Side-chain swaps in a minibinder against the small subunit of nitrite reductase

The surface that the binder covered on the small subunit of a Micrococcales nitrite reductase (NADH) was made of strands, the loops beside them and a short helical stretch. It offered nonpolar side chains to lean against, exposed backbone for hydrogen bonding, and several charged groups, most of them positive.

The target sequence was: MTVILEREEQLMSAPASGWHRVCPLDELELAWGEAALIDGIQVALFRVDAEKVYAVAQQDPATLANVMARGITGSRGSRPTIASPLHKEVYDLQTGECYSNPELRLPAFKTRMVDGFIEVEV

The 66-residue binder started as: SELERALRMAEKALAEGGFEMWVIAMRLYKKYIGALPENYEELSDEETKEILKKVIKALEEMIAAQ

Structure prediction before any mutation:
């Protein structure tokens, strides 16, 4: 399932702190990510276990393509990771650091759960 | 059915190869088989094809068991 949110679908309410309601947690699968448009920004969302969701930019800094939601999550020890679908650069989902190229950074956004909904701060 | 759609997706990916093959193999393996190895991004095309064959076999068995 792909979750895409337009500004009007946020019920036209402005978020008080830059937090945006995206979708219920139950709409995210563990096997792949979902892309969303949040306040004009393309965001890739990944559910990595029952209650943990990470949000990063959809644009892969290595290729400038908007593809990160098609990437594959994994781990390096206790660190959650995302491998880009095109050139398989691996980024830390919490810090955005690229394991193979310290000059690349994938912007990471804060997430929280409110009343069963995923919210993202952009 | 969901299983039949996944099977067709895996079969198409194996037949066509290309950059989509790895993505589809990893997604379907995670969903139907189990955890990926830590260096899954470094799998060769040959290793990825073997994973897809395992996924196809598992899906066929699940469909037959319905």
């Amino acid at each position: 399932m792909t979750v895409i949110l337009e500004r009007e679908e946020q019920l036209m309410s402005a978020p008080a702190s830059g937090w945006h309601r995206v979708c219920p947690l139950d709409e995210l699968e563990l096997a792949w990510g979902e892309a969303a448009l949040i306040d004009g920004i393309q965001v890739a969302l990944f559910r990595v276990d029952a209650e943990k969701v990470y949000a990063v930019a959809q644009q892969d800094p290595a290729t400038l393509a908007n593809v990160m939601a098609r990437g594959i999550t994994g781990s390096r020890g206790s660190r959650p990771t995302i491998a880009s679908p095109l050139h398989k650069e691996v980024y830390d989902l919490q810090t955005g650091e690229c394991y193979s190229n310290p000059e690349l950074r994938l912007p990471a956004f804060k997430t929280r759960m409110v009343d069963g909904f995923i919210e993202v701060e952009v | 059915s969901e299983l039949e759609r996944a099977l067709r997706m895996a079969e198409k990916a194996l037949a066509e190869g290309g950059f989509e093959m790895w993505v589809i193999a990893m997604r379907l393996y995670k969903k139907y088989i189990g955890a990926l190895p830590e260096n899954y991004e470094e799998l060769s095309d040959e290793e990825t094809k073997e994973i897809l064959k395992k996924v196809i076999k598992a899906l066929e068995e699940m469909i037959a068991a319905q």

The binder met this surface with its second helix and the loop that followed. From the helix, F19, W22, V23, M26 and R27 lay against a target patch that included W32, I72, P85 and L86, while E20, K30 and K31 made polar contacts. From the loop, E38, Y40 and E41 reached the target's strands and the nearby G77. All the structures and binding effects described here were computed, and none was measured. Each candidate was made from the running best and compared with it.

The first candidate carried E41Y. Once this swap was in the sequence, predicted affinity was about unchanged. In the binder's loop, E41 had formed a salt bridge with target R76 and rested against V90. Tyrosine kept the V90 contact but lost the bridge, and binder K30 gained a contact with target A31. Either the bridge was worth little or the new packing made up for it. The starting design remained the running best.

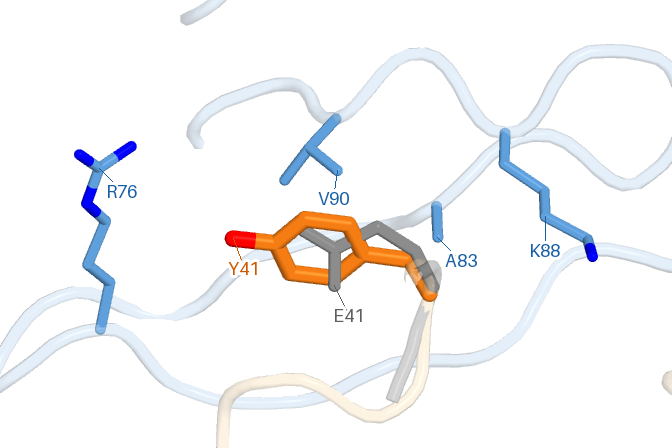
E41Y is shown near target R76, K88 and V90, with the old side chain gray, the new one orange and the target's residues blue. Only one of the repeated predictions is pictured each time, with dashes for its possible hydrogen bonds; the description keeps to bonds found in a majority of the models.

The next swap, Y40H, was likely very detrimental to binding the target. This loop tyrosine had hydrogen bonded to the backbone of target I72 and G74 while lying against both residues and A83. With histidine, the binder could not be placed reliably on the target. The smaller ring probably could not reach the same backbone groups or cover the same surface, and the swap was dropped.

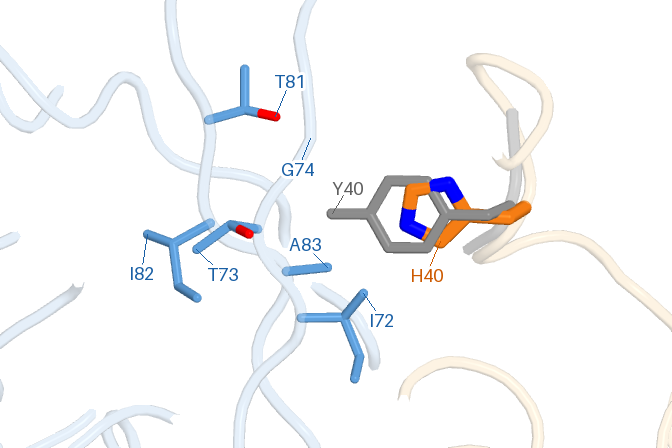
Y40H is shown beside target I72, G74 and A83.

In terms of binding the target, E38V presumably made the binder inferior to the running best. E38, also in the loop, had hydrogen bonded to the backbone of target G77. Valine's short, nonpolar side chain cannot form such a bond, which may explain why the modelled complex became uncertain. Glutamate stayed.

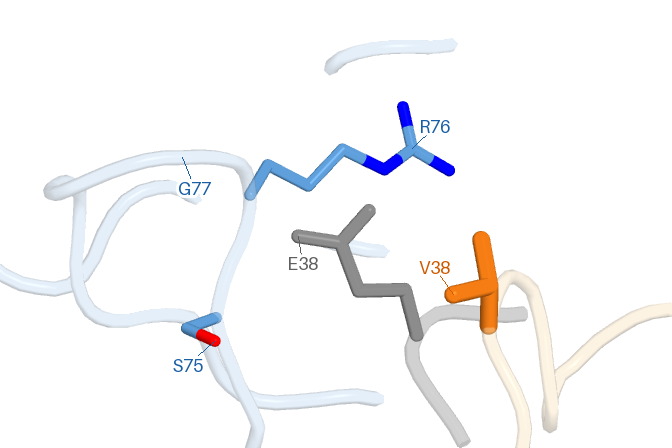
E38V is shown with target S75, R76 and G77.

The Y40W mutation was predicted to compromise affinity severely. Tryptophan offers more aromatic surface than tyrosine, but it has a different shape and no hydroxyl at its tip. No dependable binding arrangement emerged to replace the bonds to target I72 and G74. With both a smaller and a larger ring rejected, the site appeared to need tyrosine's particular geometry.

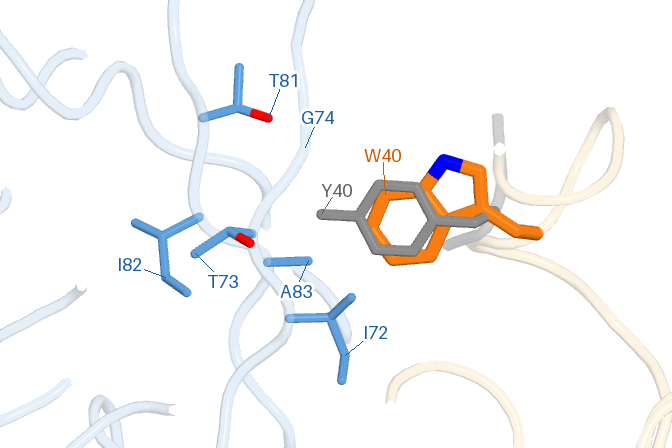
Y40W is shown against target I72, G74 and A83.

With E38H, the binder was expected to grip the target far worse. Histidine can form hydrogen bonds, yet the complex was again poorly defined, and the swap was discarded. The bond to the target's G77 backbone may have depended on glutamate's reach and negative charge, which neither histidine nor valine supplied.

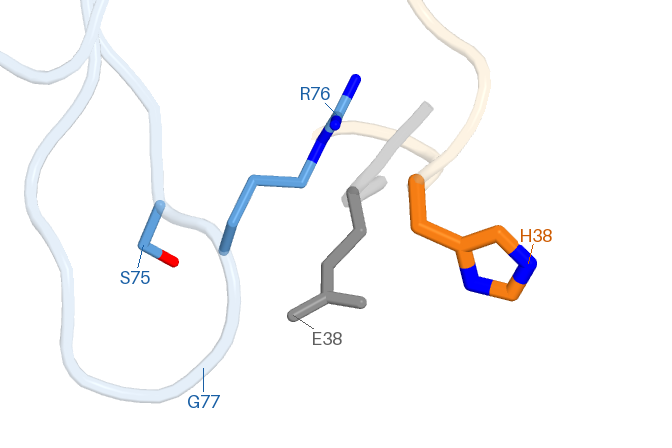
E38H is shown near target S75, R76 and G77.

Computed affinity after R27Y, K30V and N39M stood far below that of the running best. On the binder's second helix, R27 had lain against target W32, and K30 had hydrogen bonded to both the side chain and backbone of T73. N39, in the loop, had no lasting contact. Valine could not have kept lysine's bonds, but the candidate's placement was uncertain and no single swap could be blamed. None was kept.

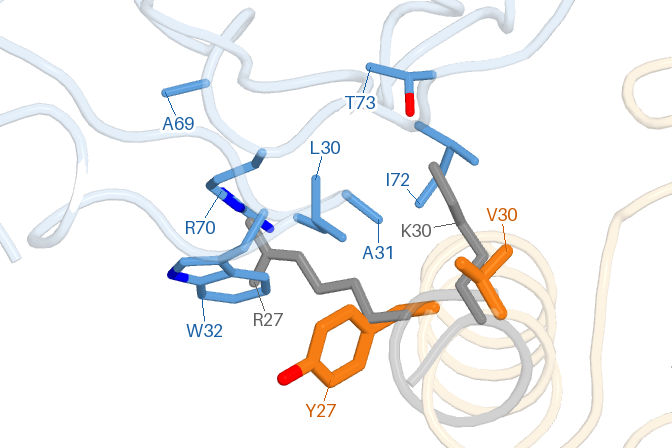
R27Y and K30V are shown with target A31, W32 and T73.

Once E41R was in the sequence, predicted affinity was much lower. The swap put a positive charge where glutamate had paired with target R76, and the binder no longer settled convincingly on the target. Tyrosine had given up that salt bridge at no net cost, so repulsion from R76, and perhaps from nearby K88, was the likelier cause. The swap was set aside.

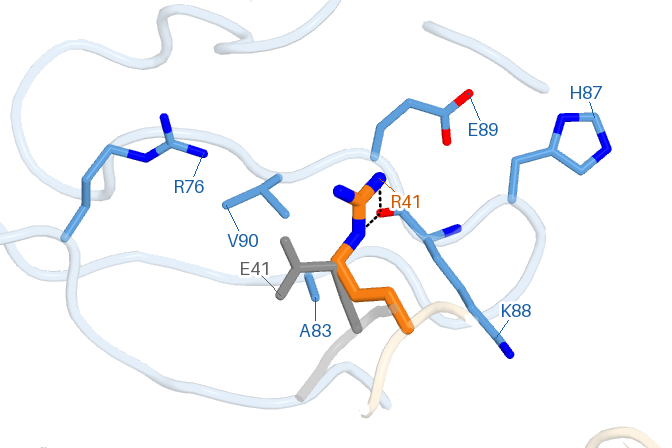
E41R is shown among target R76, K88 and V90.

The combination of W22F, N39S and E41F was likely very harmful to binding and was not retained. W22, on the second helix, had lain against target I72 and K88, and phenylalanine offered less surface for that purpose. The model gave no trustworthy new contacts. Because position 41 had tolerated a similar ring and N39 had no regular partner, W22F was the main suspect, though the effects could not be separated.

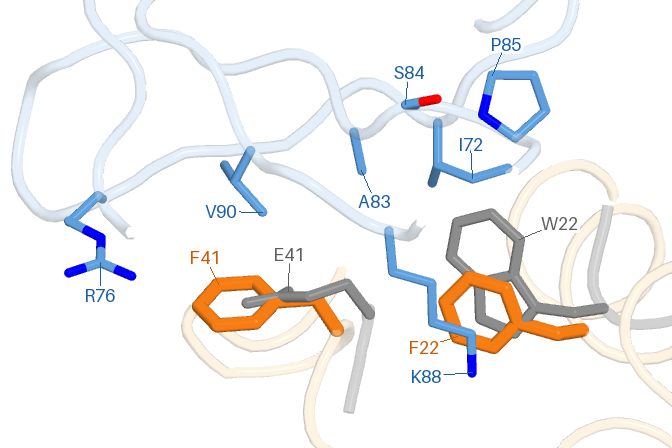
W22F and E41F are shown with target I72, R76, K88 and V90.

In terms of binding, W22L presumably left the binder far inferior to the running best. This candidate tested the tryptophan alone, and without it the binder's position became unreliable. Leucine is hydrophobic too, but it probably lacked the broad, flat face needed to span target I72 and the aliphatic part of K88. W22 stayed.

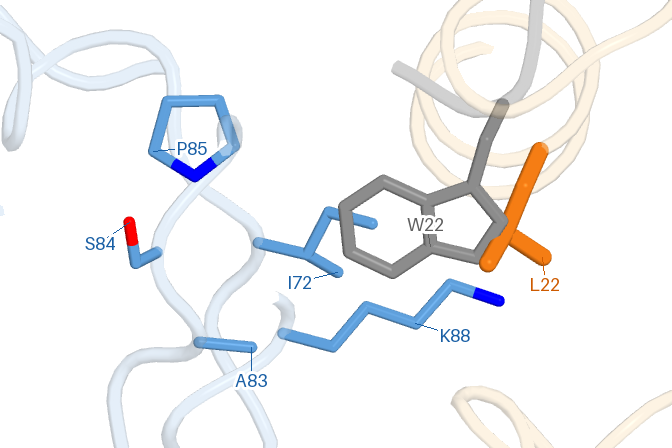
W22L is shown near target I72, P85 and K88.

Together, W22Y, K31V and L36W were predicted to weaken affinity greatly. Besides shrinking the ring at position 22, they removed the helix residue K31, which had formed a salt bridge with target E29 and leaned on W32. They also enlarged loop residue L36, which had only grazed target I72 and T73. Any of these could have caused the ill-defined complex, and all were dropped.

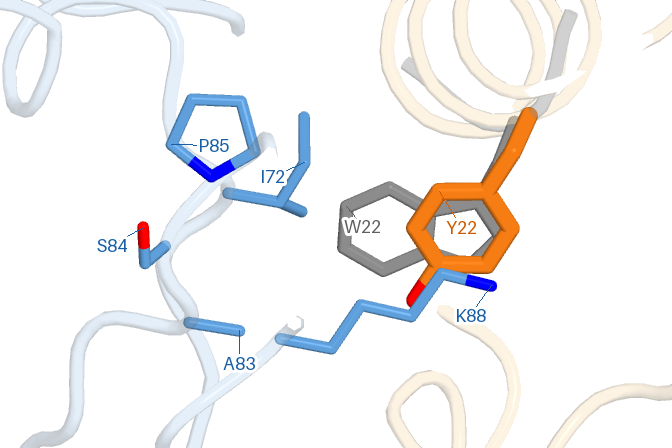
W22Y is shown near target I72 and K88, with the variant laid onto the earlier design's pose.

With L36Y, the binder was expected to hold the target much less well. Leucine's faint contact with target I72 and T73 did little to explain so large an effect, and the variant had no credible placement to inspect. The larger ring may have crowded the interface or disturbed the loop carrying binder E38 and Y40. Leucine was retained.

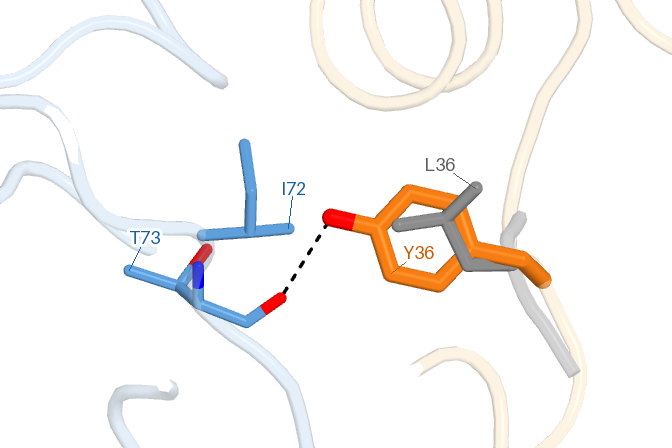
L36Y is shown beside target I72 and T73.

Modelled affinity after R27Y, E38Q and Y40I stood far beneath that of the running best. Isoleucine could not reproduce tyrosine's hydrogen bonds to target I72 and G74, glutamine removed the charge beside G77, and R27Y altered the side chain lying on W32. The complex was left in doubt. Earlier results at position 40 suggested a sufficient cause without clearing the other swaps, and none went forward.

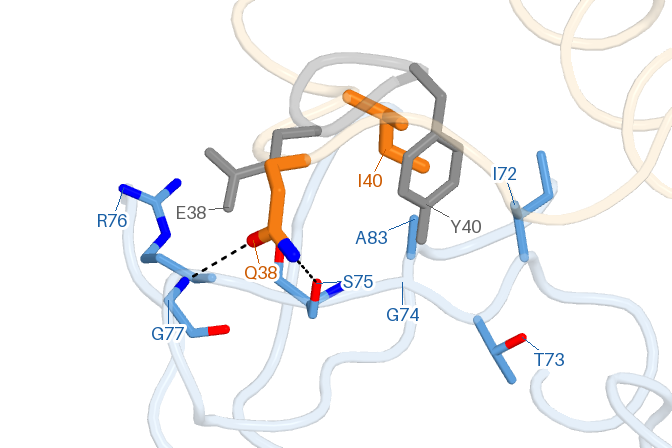
Y40I and E38Q are shown with target I72, G74, S75 and G77.

Once E41H was in the sequence, predicted affinity was higher. Like tyrosine, histidine kept the contact with target V90, lost the salt bridge to R76 and was accompanied by binder K30 touching target A31. This time, binder E38 also came to rest against target S75. A compact, mostly neutral ring may have let the loop settle more closely without the repulsion suspected for arginine. This candidate became the running best.

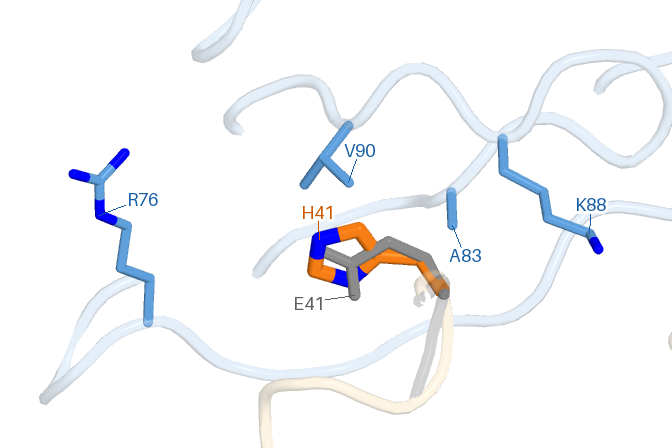
E41H is shown near target R76, K88 and V90.

Relative to that new running best, V23I was likely beneficial for binding. On the second helix, valine had touched target P85. Isoleucine kept that contact and also reached R70, although binder K30 lost its contact with target A31. The extra carbon probably filled space beside the nonpolar stem of the arginine. V23I was carried forward with E41H.

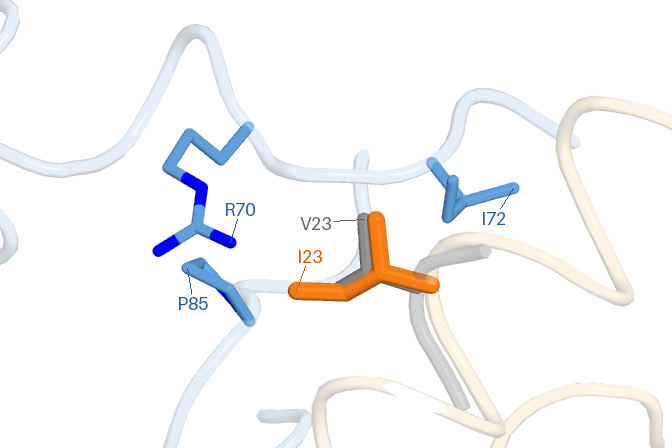
V23I is shown with target R70, I72 and P85.

In terms of binding, F19L, E20I and L36Q presumably made the binder much poorer than the running best. Near the start of the second helix, F19 had lain against target L86 and E20 had formed a salt bridge with R70. Isoleucine could not keep that bridge, and glutamine made position 36 polar. Both were plausible causes, but the uncertain complex did not distinguish among the swaps, and all were rejected.

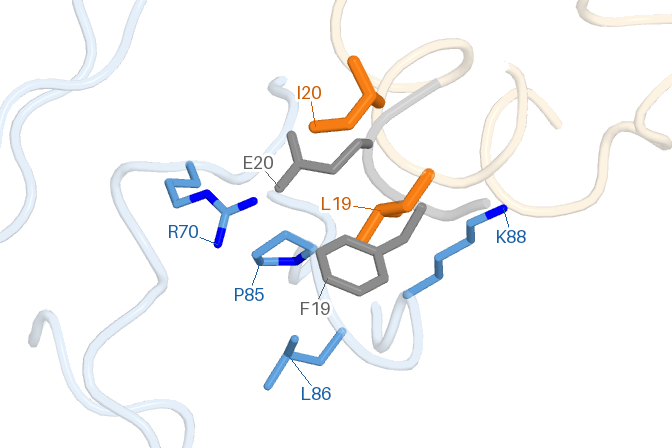
F19L and E20I are shown near target R70, P85 and L86.

The W22Q, I23L and E38H mutations were predicted to compromise affinity heavily. In the running best, W22 covered target I72, A83 and K88, I23 met R70 and P85, and E38 lay along S75 and R76 while bonding to G77. No reliable arrangement survived. E38H had already been damaging alone, as had replacing W22, so this discarded candidate said little about leucine at position 23.

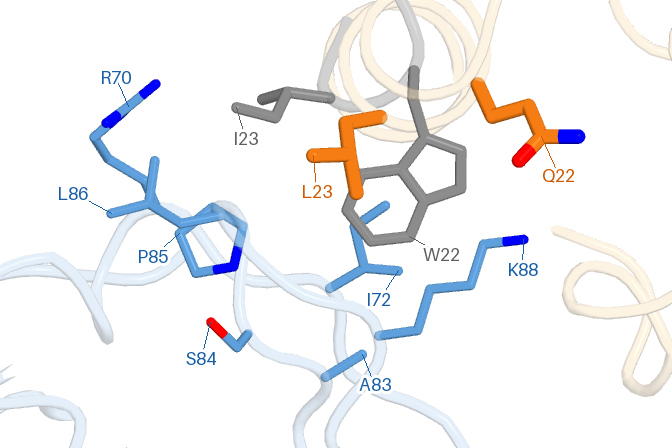
W22Q and I23L are shown with target R70, I72, P85 and K88.

With M26Y, K30M and E38D, the binder was expected to grip the target far more weakly. Tyrosine brought a rigid ring to the helix position where flexible M26 had fitted against target I72. Methionine lacked the amino group of K30 for bonding to T73, and aspartate shortened the reach toward G77. The binder's placement was too uncertain to tell which mattered most, and the running best stood.

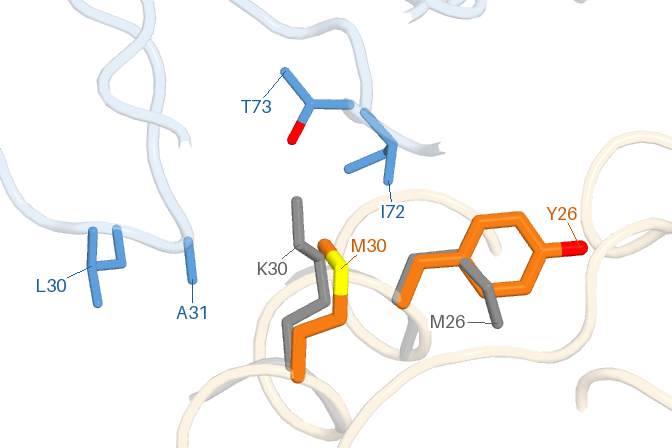
K30M and M26Y are shown near target I72 and T73, with the variant laid onto the earlier design's pose.

Computed affinity after F19V, I24M and I51T stood above that of the running best. Valine at position 19 touched target P85, whereas phenylalanine had touched L86, and binder W22 gained a contact with P85 too. Its helix neighbour at position 24, previously without a regular partner, now brushed target W32. Position 51, on the third helix, had no lasting target contact before or after. Closer seating around P85 may have helped, but no swap could be credited alone. All were carried forward.

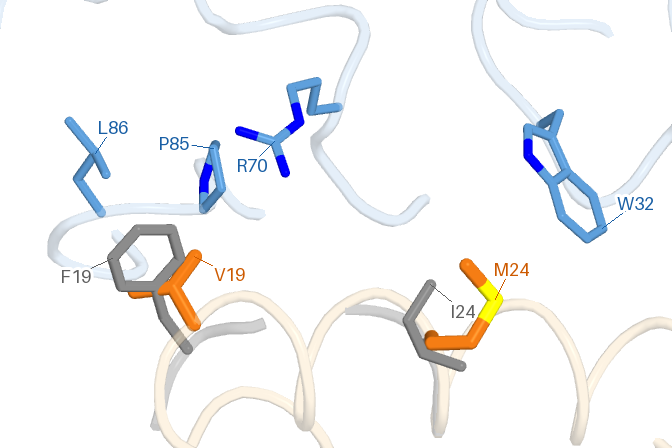
F19V and I24M are shown with target W32, P85 and L86.

Once K30Y was in the sequence, predicted affinity was far lower. Tyrosine lay against target A31, but lysine's hydrogen bonds to the side chain and backbone of T73 were gone. Binder R27 gained a hydrogen bond to the target's A69 backbone and a contact with I72. These additions evidently did not compensate, which suggested that the bonds to T73 were an important anchor. K30 was kept.

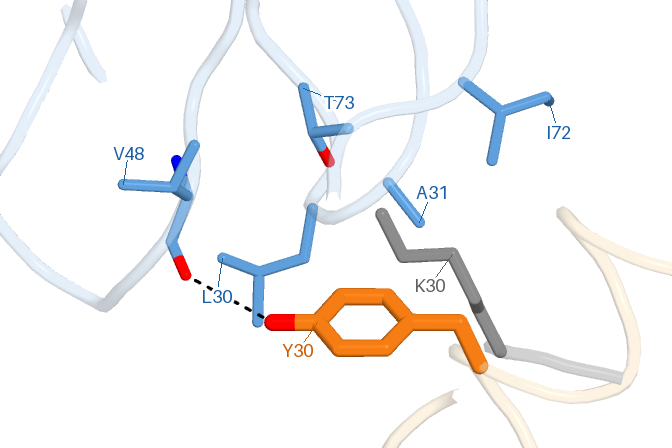
K30Y is shown beside target A31, I72 and T73.

The best design overall combined F19V, V23I, I24M, E41H and I51T. It was predicted to bind far better than the starting design, and its interface was modelled with confidence.

Its sequence was: SELERALRMAEKALAEGGVEMWIMAMRLYKKYIGALPENYHELSDEETKETLKKVIKALEEMIAAQ

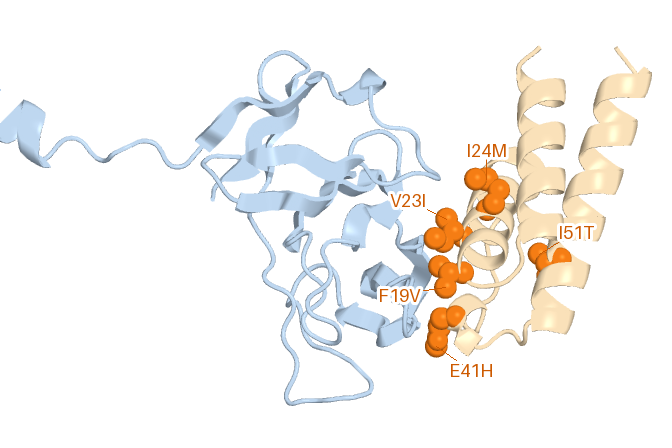
The final complex is shown with the target pale blue, the binder pale orange and the side chains that differ from the start as orange spheres.

Against this target, the predictions favored keeping a set of closely fitted side chains. Binder position 22 called for tryptophan's broad ring over target I72, A83, P85 and K88. Position 40 called for tyrosine, bonded to the backbone of I72 and G74. Lysine at 30 suited T73, and glutamate at 38 suited the backbone of G77. The salt bridges from binder E20 to target R70 and from binder K31 to target E29 also persisted, as did binder M26 against I72 and R27 against W32, although these positions were never tested alone.

The predicted gains came around those anchors. They favored isoleucine at 23, reaching target R70 and P85, and histidine at 41, resting on V90, where the salt bridge to R76 was dispensable. Valine at 19, methionine at 24 and threonine at 51 were supported only as a group. The predictions argued against arginine at 41, a bulky ring at 36, a smaller side chain at 22, and trading the hydrogen bonds at 30, 38 or 40 for nonpolar or aromatic surface.